Shaping a minibinder against the accessory protein TnpB

The starting design was a 70-residue minibinder that laid its first strand alongside a strand of its target, the IS66 family insertion sequence element accessory protein TnpB from Selenomonadaceae.

Target sequence: MLIRNLTADHIYLACGQTDMRKSIDGLAALVLSKFQLDPHQPALFLFCGRRKDRIKGLLWDETGFLLLYKRLENGRYQWPDTPEDLLEISEQQLRWLTEGLSISQPKAVQKITAKYSF

Starting design: DRRRDVWIAIDDRDLGSVKAIGPDGDVEEARPPDGSPWRFASERERRAFRRAVRDGDLDALRDFAAAQYR

This is the structural model for those sequences.
């Protein structure tokens, strides 16, 4: 289990960069406006900042929203960089991500060809 | 390091409560008033914590929370 005492049916990763000045209301509005999803569901939505050294999570737990925040002291998260995608991940993938590892994109969606340069 | 794998959690319905979630999932709660269970090395640190809660300074709150798990 990723975070004990917290439960979510789904874990969603908002790929790309998110303005880390947003808090509960701002992140909830972003879930609704950008992804067209109701933020009041048992799901953990995760967002990463421009420097890839901090993440915020938004979780509805039927009593209210929880804002989760984690910051790396060193290093950067290997966060997916396609800003329009919402990616569902497993608890194991979230653990890898928070440990600074790759989540090994499960669907290979894509972009597989010519990907060479970054 | 496991001691640095700490999340903080803030509940929308109780913005005065800050929870630290440690690497094993254990939860430590703090409130800005005098009854905070978090340890502070000085009154200066305690005042800095109160300001961080008031201002929503998540980096400062994370630093205070991480200090609880060293």
């Amino acid at each position: 289990m990723l975070i004990r005492n917290l439960t979510a049916d789904h874990i969603y990763l908002a790929c790309g960069q998110t303005d880390m000045r947003k808090s509960i209301d701002g992140l909830a509005a972003l879930v609704l406006s950008k992804f067209q999803l109701d933020p009041h569901q048992p799901a953990l939505f995760l967002f990463c900042g421009r420097r890839k050294d901090r993440i915020k999570g938004l979780l509805w737990d039927e009593t209210g929203f929880l804002l989760l925040y984690k910051r790396l002291e060193n290093g950067r998260y290997q966060w997916p960089d396609t800003p329009e995608d919402l990616l569902e991940i497993s608890e194991q993938q979230l653990r890898w991500l928070t440990e600074g590892l790759s989540i090994s994109q499960p669907k290979a969606v894509q972009k597989i060809t010519a990907k060479y340069s970054f | 390091d496991r001691r640095r794998d700490v999340w903080i959690a803030i509940d929308d319905r109780d913005l005065g409560s800050v929870k630290a979630i440690g690497p094993d999932g254990d939860v430590e709660e703090a409130r800005p008033p005098d009854g905070s269970p978090w340890r502070f090395a000085s009154e200066r640190e305690r005042r800095a914590f109160r300001r961080a809660v008031r201002d929503g300074d998540l980096d400062a709150l994370r630093d205070f929370a991480a200090a609880q798990y060293r």

Binder Ile8, Ile10 and Asp12 made backbone hydrogen bonds with target Tyr69, Leu67 and Phe65, respectively, and binder Trp7 lay against a largely hydrophobic patch. The binder's second helix met target Arg54, Tyr69, Arg71 and Glu73. Every structure and binding effect described here was predicted by computation, not measured.

1. The first design put isoleucine in place of binder Leu58, which rested on target Tyr69 from the second helix. It ranked lower, and the starting design remained the working design. No reliable pose emerged, so the reason is uncertain, but isoleucine branches close to the backbone and may fit this helical site less well.

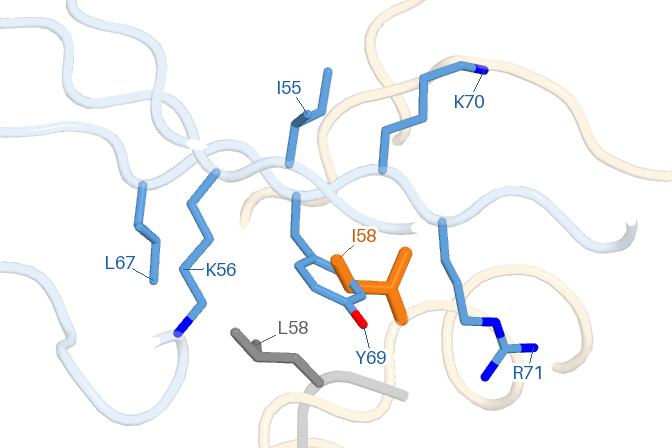
Isoleucine (orange) in place of binder Leu58 (gray), overlaid on the earlier pose, with target Lys56, Leu67 and Tyr69 among the residues in blue. Dashes in these pictures mark polar contacts in a single prediction; the text counts only contacts that most of the models share.

2. Arginine in place of binder Asp26 came with histidine in place of Arg62. Asp26 had no steady target contact, while Arg62 touched target Tyr69 and Arg71 and formed a salt bridge with Glu73. The calculation strongly favored the pair, and this became the working design. Arg26 made no steady contact either. His62 gave up the salt bridge, kept a hydrogen bond to the backbone of target Arg71 and added packing against Lys70. Removing a positive charge beside Arg71 may have helped, though neither substitution was tested alone.

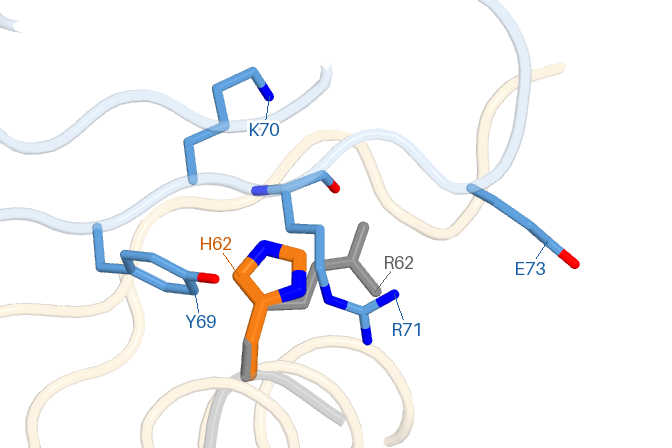
Histidine in place of binder Arg62, with target Tyr69, Lys70, Arg71 and Glu73.

3. Next came tryptophan in place of binder Asp63, a salt-bridge partner of target Arg71. This was predicted to destabilize the complex and was dropped. Trp63 found no lasting contact, and binder His62 lost its hydrogen bond to the Arg71 backbone. Charge pairing probably serves this spot better than aromatic bulk.

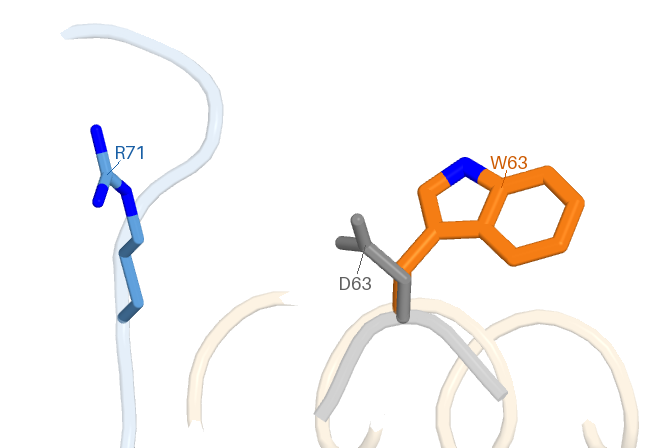
Tryptophan in place of binder Asp63, with target Arg71.

4. This design combined isoleucine in place of binder Val6, which grazed target Tyr69 and Lys70, with aspartate in place of Leu58, which lay on Tyr69. The combination was computed to be unfavorable and was set aside. Ile6 stayed marginal. Asp58 still touched Tyr69 and formed a salt bridge with target Lys56, but the His62 hydrogen bond vanished again. The bridge may not have repaid the loss of hydrophobic packing, although either substitution could be responsible.

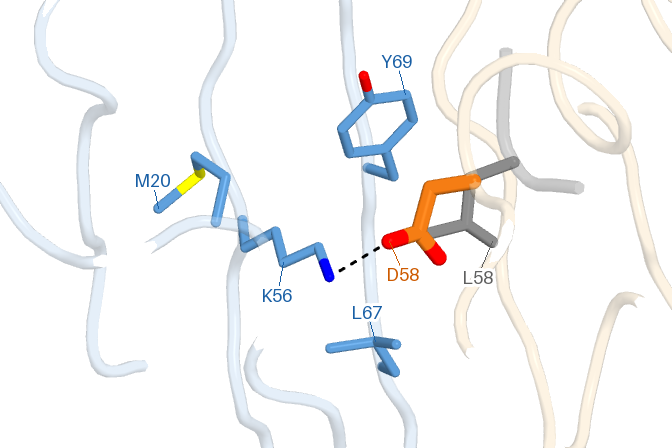
Aspartate in place of binder Leu58, with target Met20, Lys56, Leu67 and Tyr69.

5. Asparagine in place of binder Val6, at the interface's edge, was paired with glutamate in place of Trp7, which contacted target Leu2, Ile55, Leu68, Tyr69 and Lys70. The design ranked far lower and was discarded. It could not be placed with confidence. Exchanging a large ring for a charge on a greasy patch is the likelier cause, but Asn6 may have contributed.

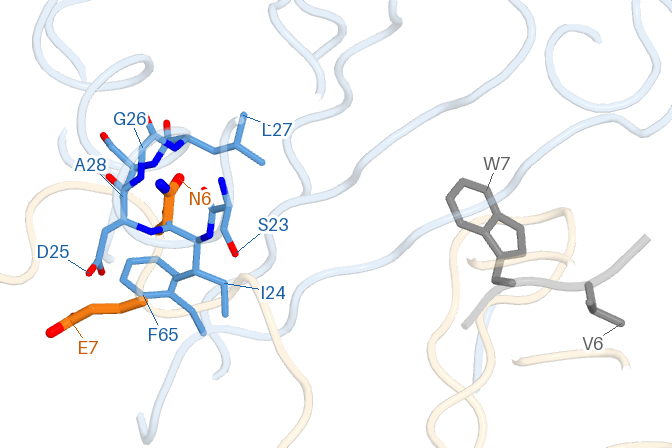
Glutamate in place of binder Trp7 and asparagine in place of Val6, overlaid on the earlier pose, with target Ser23 through Ala28 and Phe65.

6. Methionine went in place of binder Ala9, a first-strand residue touching target Leu66. The ranking hardly moved, and alanine stayed. Met9 reached target Leu6 as well, which suggests room for a flexible nonpolar side chain but little reward for it.

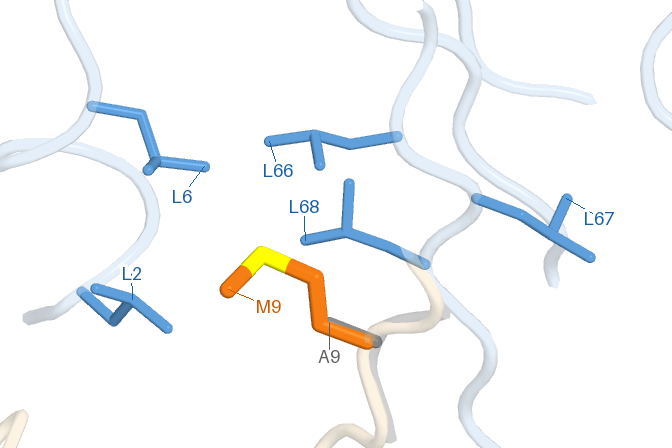
Methionine in place of binder Ala9, with target Leu2, Leu6, Leu66, Leu67 and Leu68.

7. Leucine in place of binder Ile21 accompanied isoleucine in place of Val27. The original residues, on the second and third strands, both leaned on target Ile3. The calculation strongly disfavored the pair, which was not kept. Ile27 held its contact and binder Trp7 picked up target Thr98, but Leu21 lost steady touch with the target. Leucine's weaker preference for strands may have mattered, though the two effects cannot be separated.

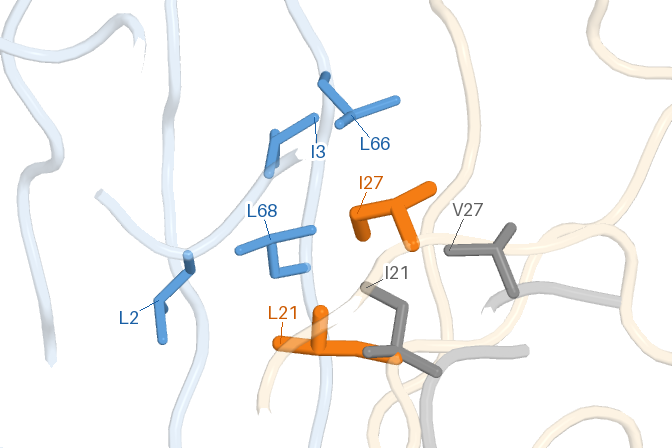
Leucine in place of binder Ile21 and isoleucine in place of Val27, with the old binder overlaid on the new pose beside target Leu2, Ile3, Leu66 and Leu68.

8. Threonine was tried in place of binder Glu29, a third-strand residue with no steady target contact. The result ranked higher and became the working design. Thr29 made no steady contact either, so the interface does not explain the gain. Threonine suits strands and may have steadied the binder's own sheet.

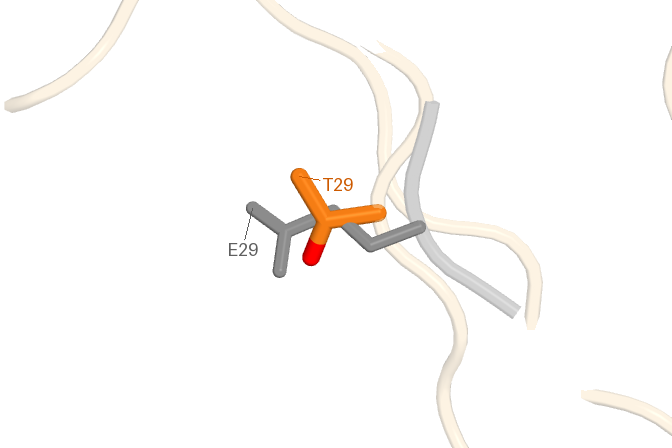
Threonine in place of binder Glu29, with no target residue close enough to draw.

9. In the first helix, alanine went in place of binder Glu43, which lay clear of the target. The calculation was essentially indifferent, and glutamate stayed. Ala43 also lay clear, and both residues are comfortable in helices.

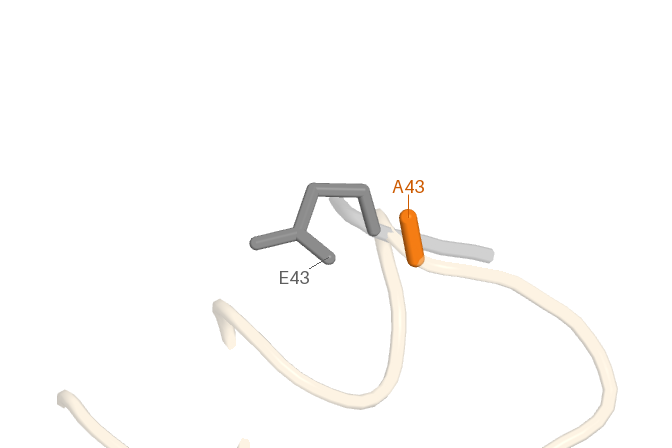
Alanine in place of binder Glu43, with no target residue nearby.

10. Proline was put in place of binder Leu15, a loop residue without a regular target partner. It was expected neither to help nor to hurt, and was not adopted. Pro15 found no partner, though a hydrogen bond appeared between binder Asp59's backbone and target Arg71. The loop apparently tolerated the rigid ring.

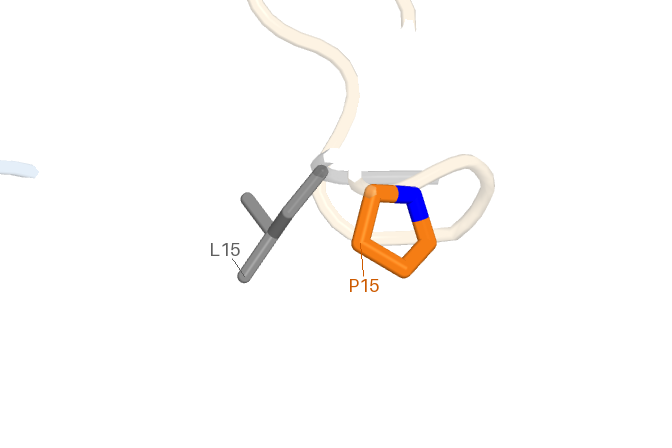
Proline in place of binder Leu15, with no target residue nearby.

11. Lysine went in place of binder Ala9, which now only brushed target Leu67 and Leu68. This was computed to be highly unfavorable, so alanine remained. Lys9 lay against Leu68, and the same Asp59 backbone bond appeared. Since methionine had been tolerated, the likely problem was a charge among the target's leucines rather than size.

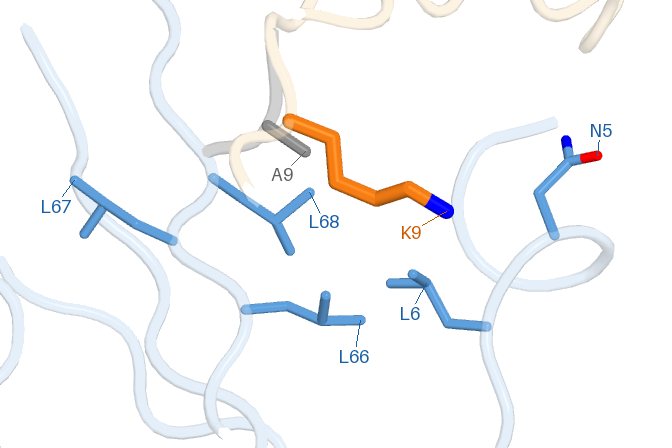
Lysine in place of binder Ala9, with target Asn5, Leu6, Leu66, Leu67 and Leu68.

12. Isoleucine in place of binder Arg26, which had no steady contact, was joined by tyrosine in place of Leu58, the neighbor of target Tyr69. Together they were expected to hurt and were dropped. Ile26 stayed off the target. Tyr58 hydrogen-bonded to target Ser23 and touched Lys56, Leu67 and Tyr69, while binder Ala9 met Leu66. The added contacts do not explain the result; the ring may have fitted awkwardly, or Arg26 may have been useful.

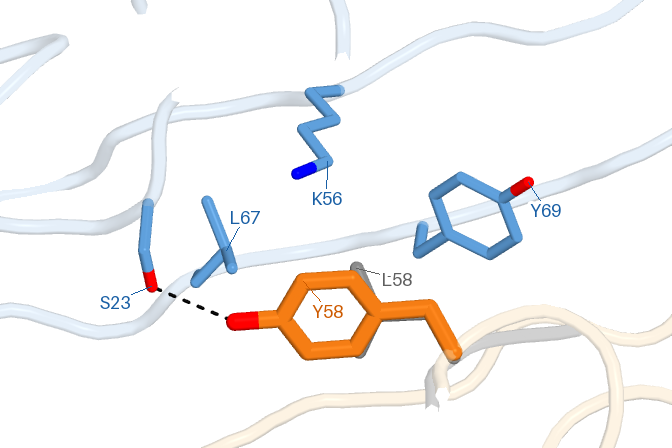
Tyrosine in place of binder Leu58, with target Ser23, Lys56, Leu67 and Tyr69.

13. Valine in place of binder Ile8 came with leucine in place of Arg13. Ile8 paired with and packed against target Tyr69. Arg13 lay along target Thr63 and Gly64, with a hydrogen bond to Thr63 and a salt bridge to Asp61. The design ranked lower and was left behind. Val8 preserved the Tyr69 contacts and the Asp59 backbone bond appeared, but Leu13 kept only the packing. Losing those polar links is a plausible cause, though valine's smaller size may also have counted.

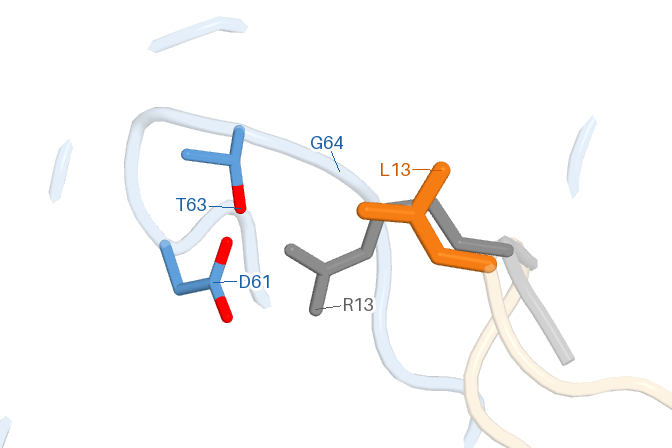
Leucine in place of binder Arg13, with target Asp61, Thr63 and Gly64.

14. This design carried asparagine in place of binder Arg4, which skimmed target Lys70, and methionine in place of Ile8, the partner of target Tyr69. It was disfavored by the calculation and not retained. Asn4's backbone bonded to Lys70, Met8 kept the Tyr69 contacts, and the Asp59 backbone bond appeared. Nothing there explains the decline, though methionine may brace a strand less well than isoleucine.

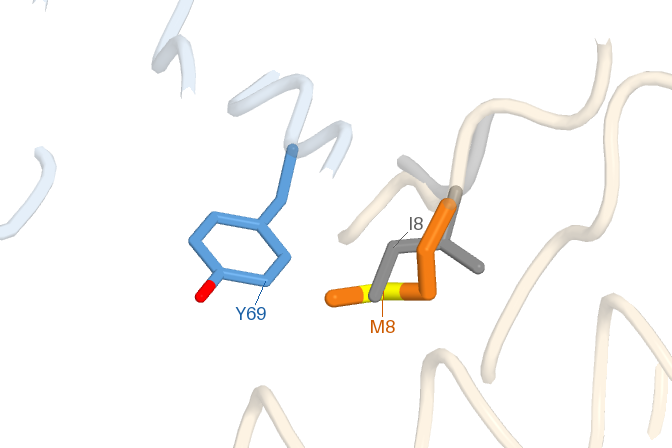
Methionine in place of binder Ile8, with target Tyr69.

15. Proline went in place of binder Val6, which lightly touched target Lys70 just before the first strand. It was predicted to stabilize the complex and entered the working design. Pro6 itself remained peripheral, but its neighbors gained: binder Arg3 met target Glu99, Asp5's backbone bonded to Lys70, and Trp7 reached Thr98. Proline probably held the loop in a shape that presented them well.

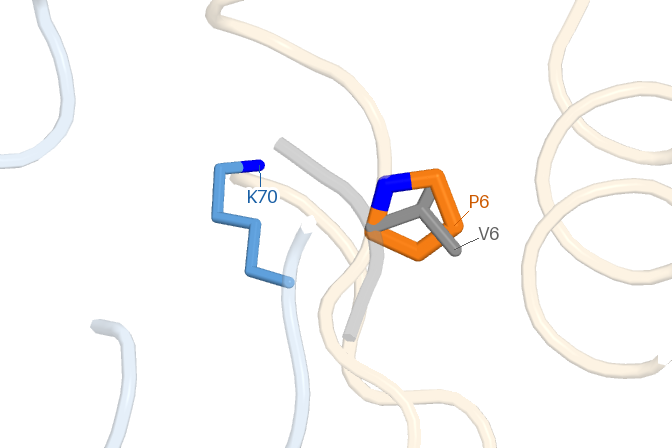
Proline in place of binder Val6, with target Lys70.

16. Proline was tried in place of binder Ile21, which now rested on target Leu2. This design ranked much lower and was discarded. No dependable pose was found. Proline lacks the backbone hydrogen that strands use for pairing, so it may have disrupted the binder's sheet while also removing a hydrophobic contact.

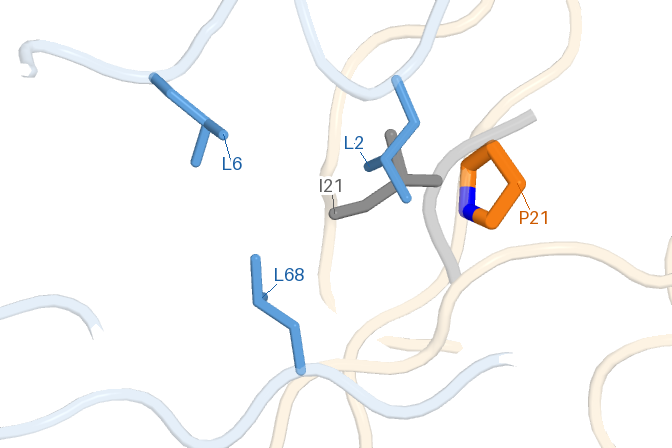
Proline in place of binder Ile21, with target Leu2, Leu6 and Leu68.

The best design overall was design 15, carrying proline in place of Val6, arginine in place of Asp26, threonine in place of Glu29 and histidine in place of Arg62. It ranked far above the start, with a confidently predicted interface.

Final design: DRRRDPWIAIDDRDLGSVKAIGPDGRVETARPPDGSPWRFASERERRAFRRAVRDGDLDALHDFAAAQYR

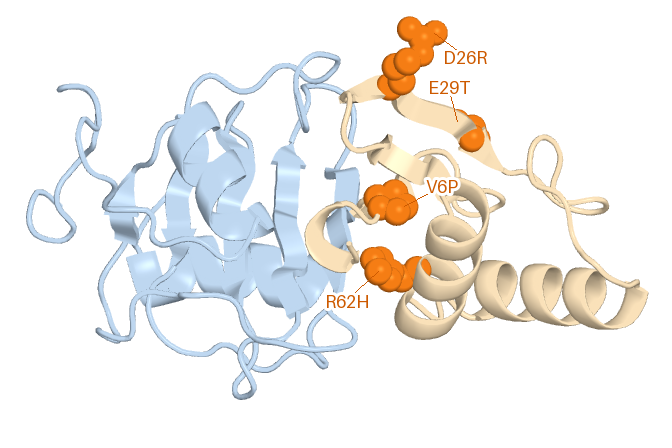
The final complex, with the target pale blue, the binder pale orange and the side chains that differ from the start as orange spheres.

For this target, the predictions favor a binder strand that pairs through positions 8, 10 and 12 with target Tyr69, Leu67 and Phe65. Nonpolar side chains surround that pairing: binder Trp7 on the patch around target Ile55 and Leu68, Ile8 and Leu58 on Tyr69, and Ile21 on Leu2. Charged residues suit the flanks, with binder Arg13 facing target Asp61, Asp59 facing Arg54 and Arg71, and Asp63 facing Arg71. The predictions also favor proline at binder position 6, threonine at 29, and His62 together with Arg26.

They argue against lysine at binder position 9, proline at 21 and tryptophan at 63. Every design that replaced Trp7, Ile8, Arg13 or Leu58 also ranked lower, although most carried a second substitution. Extra contacts alone were an unreliable guide to predicted binding.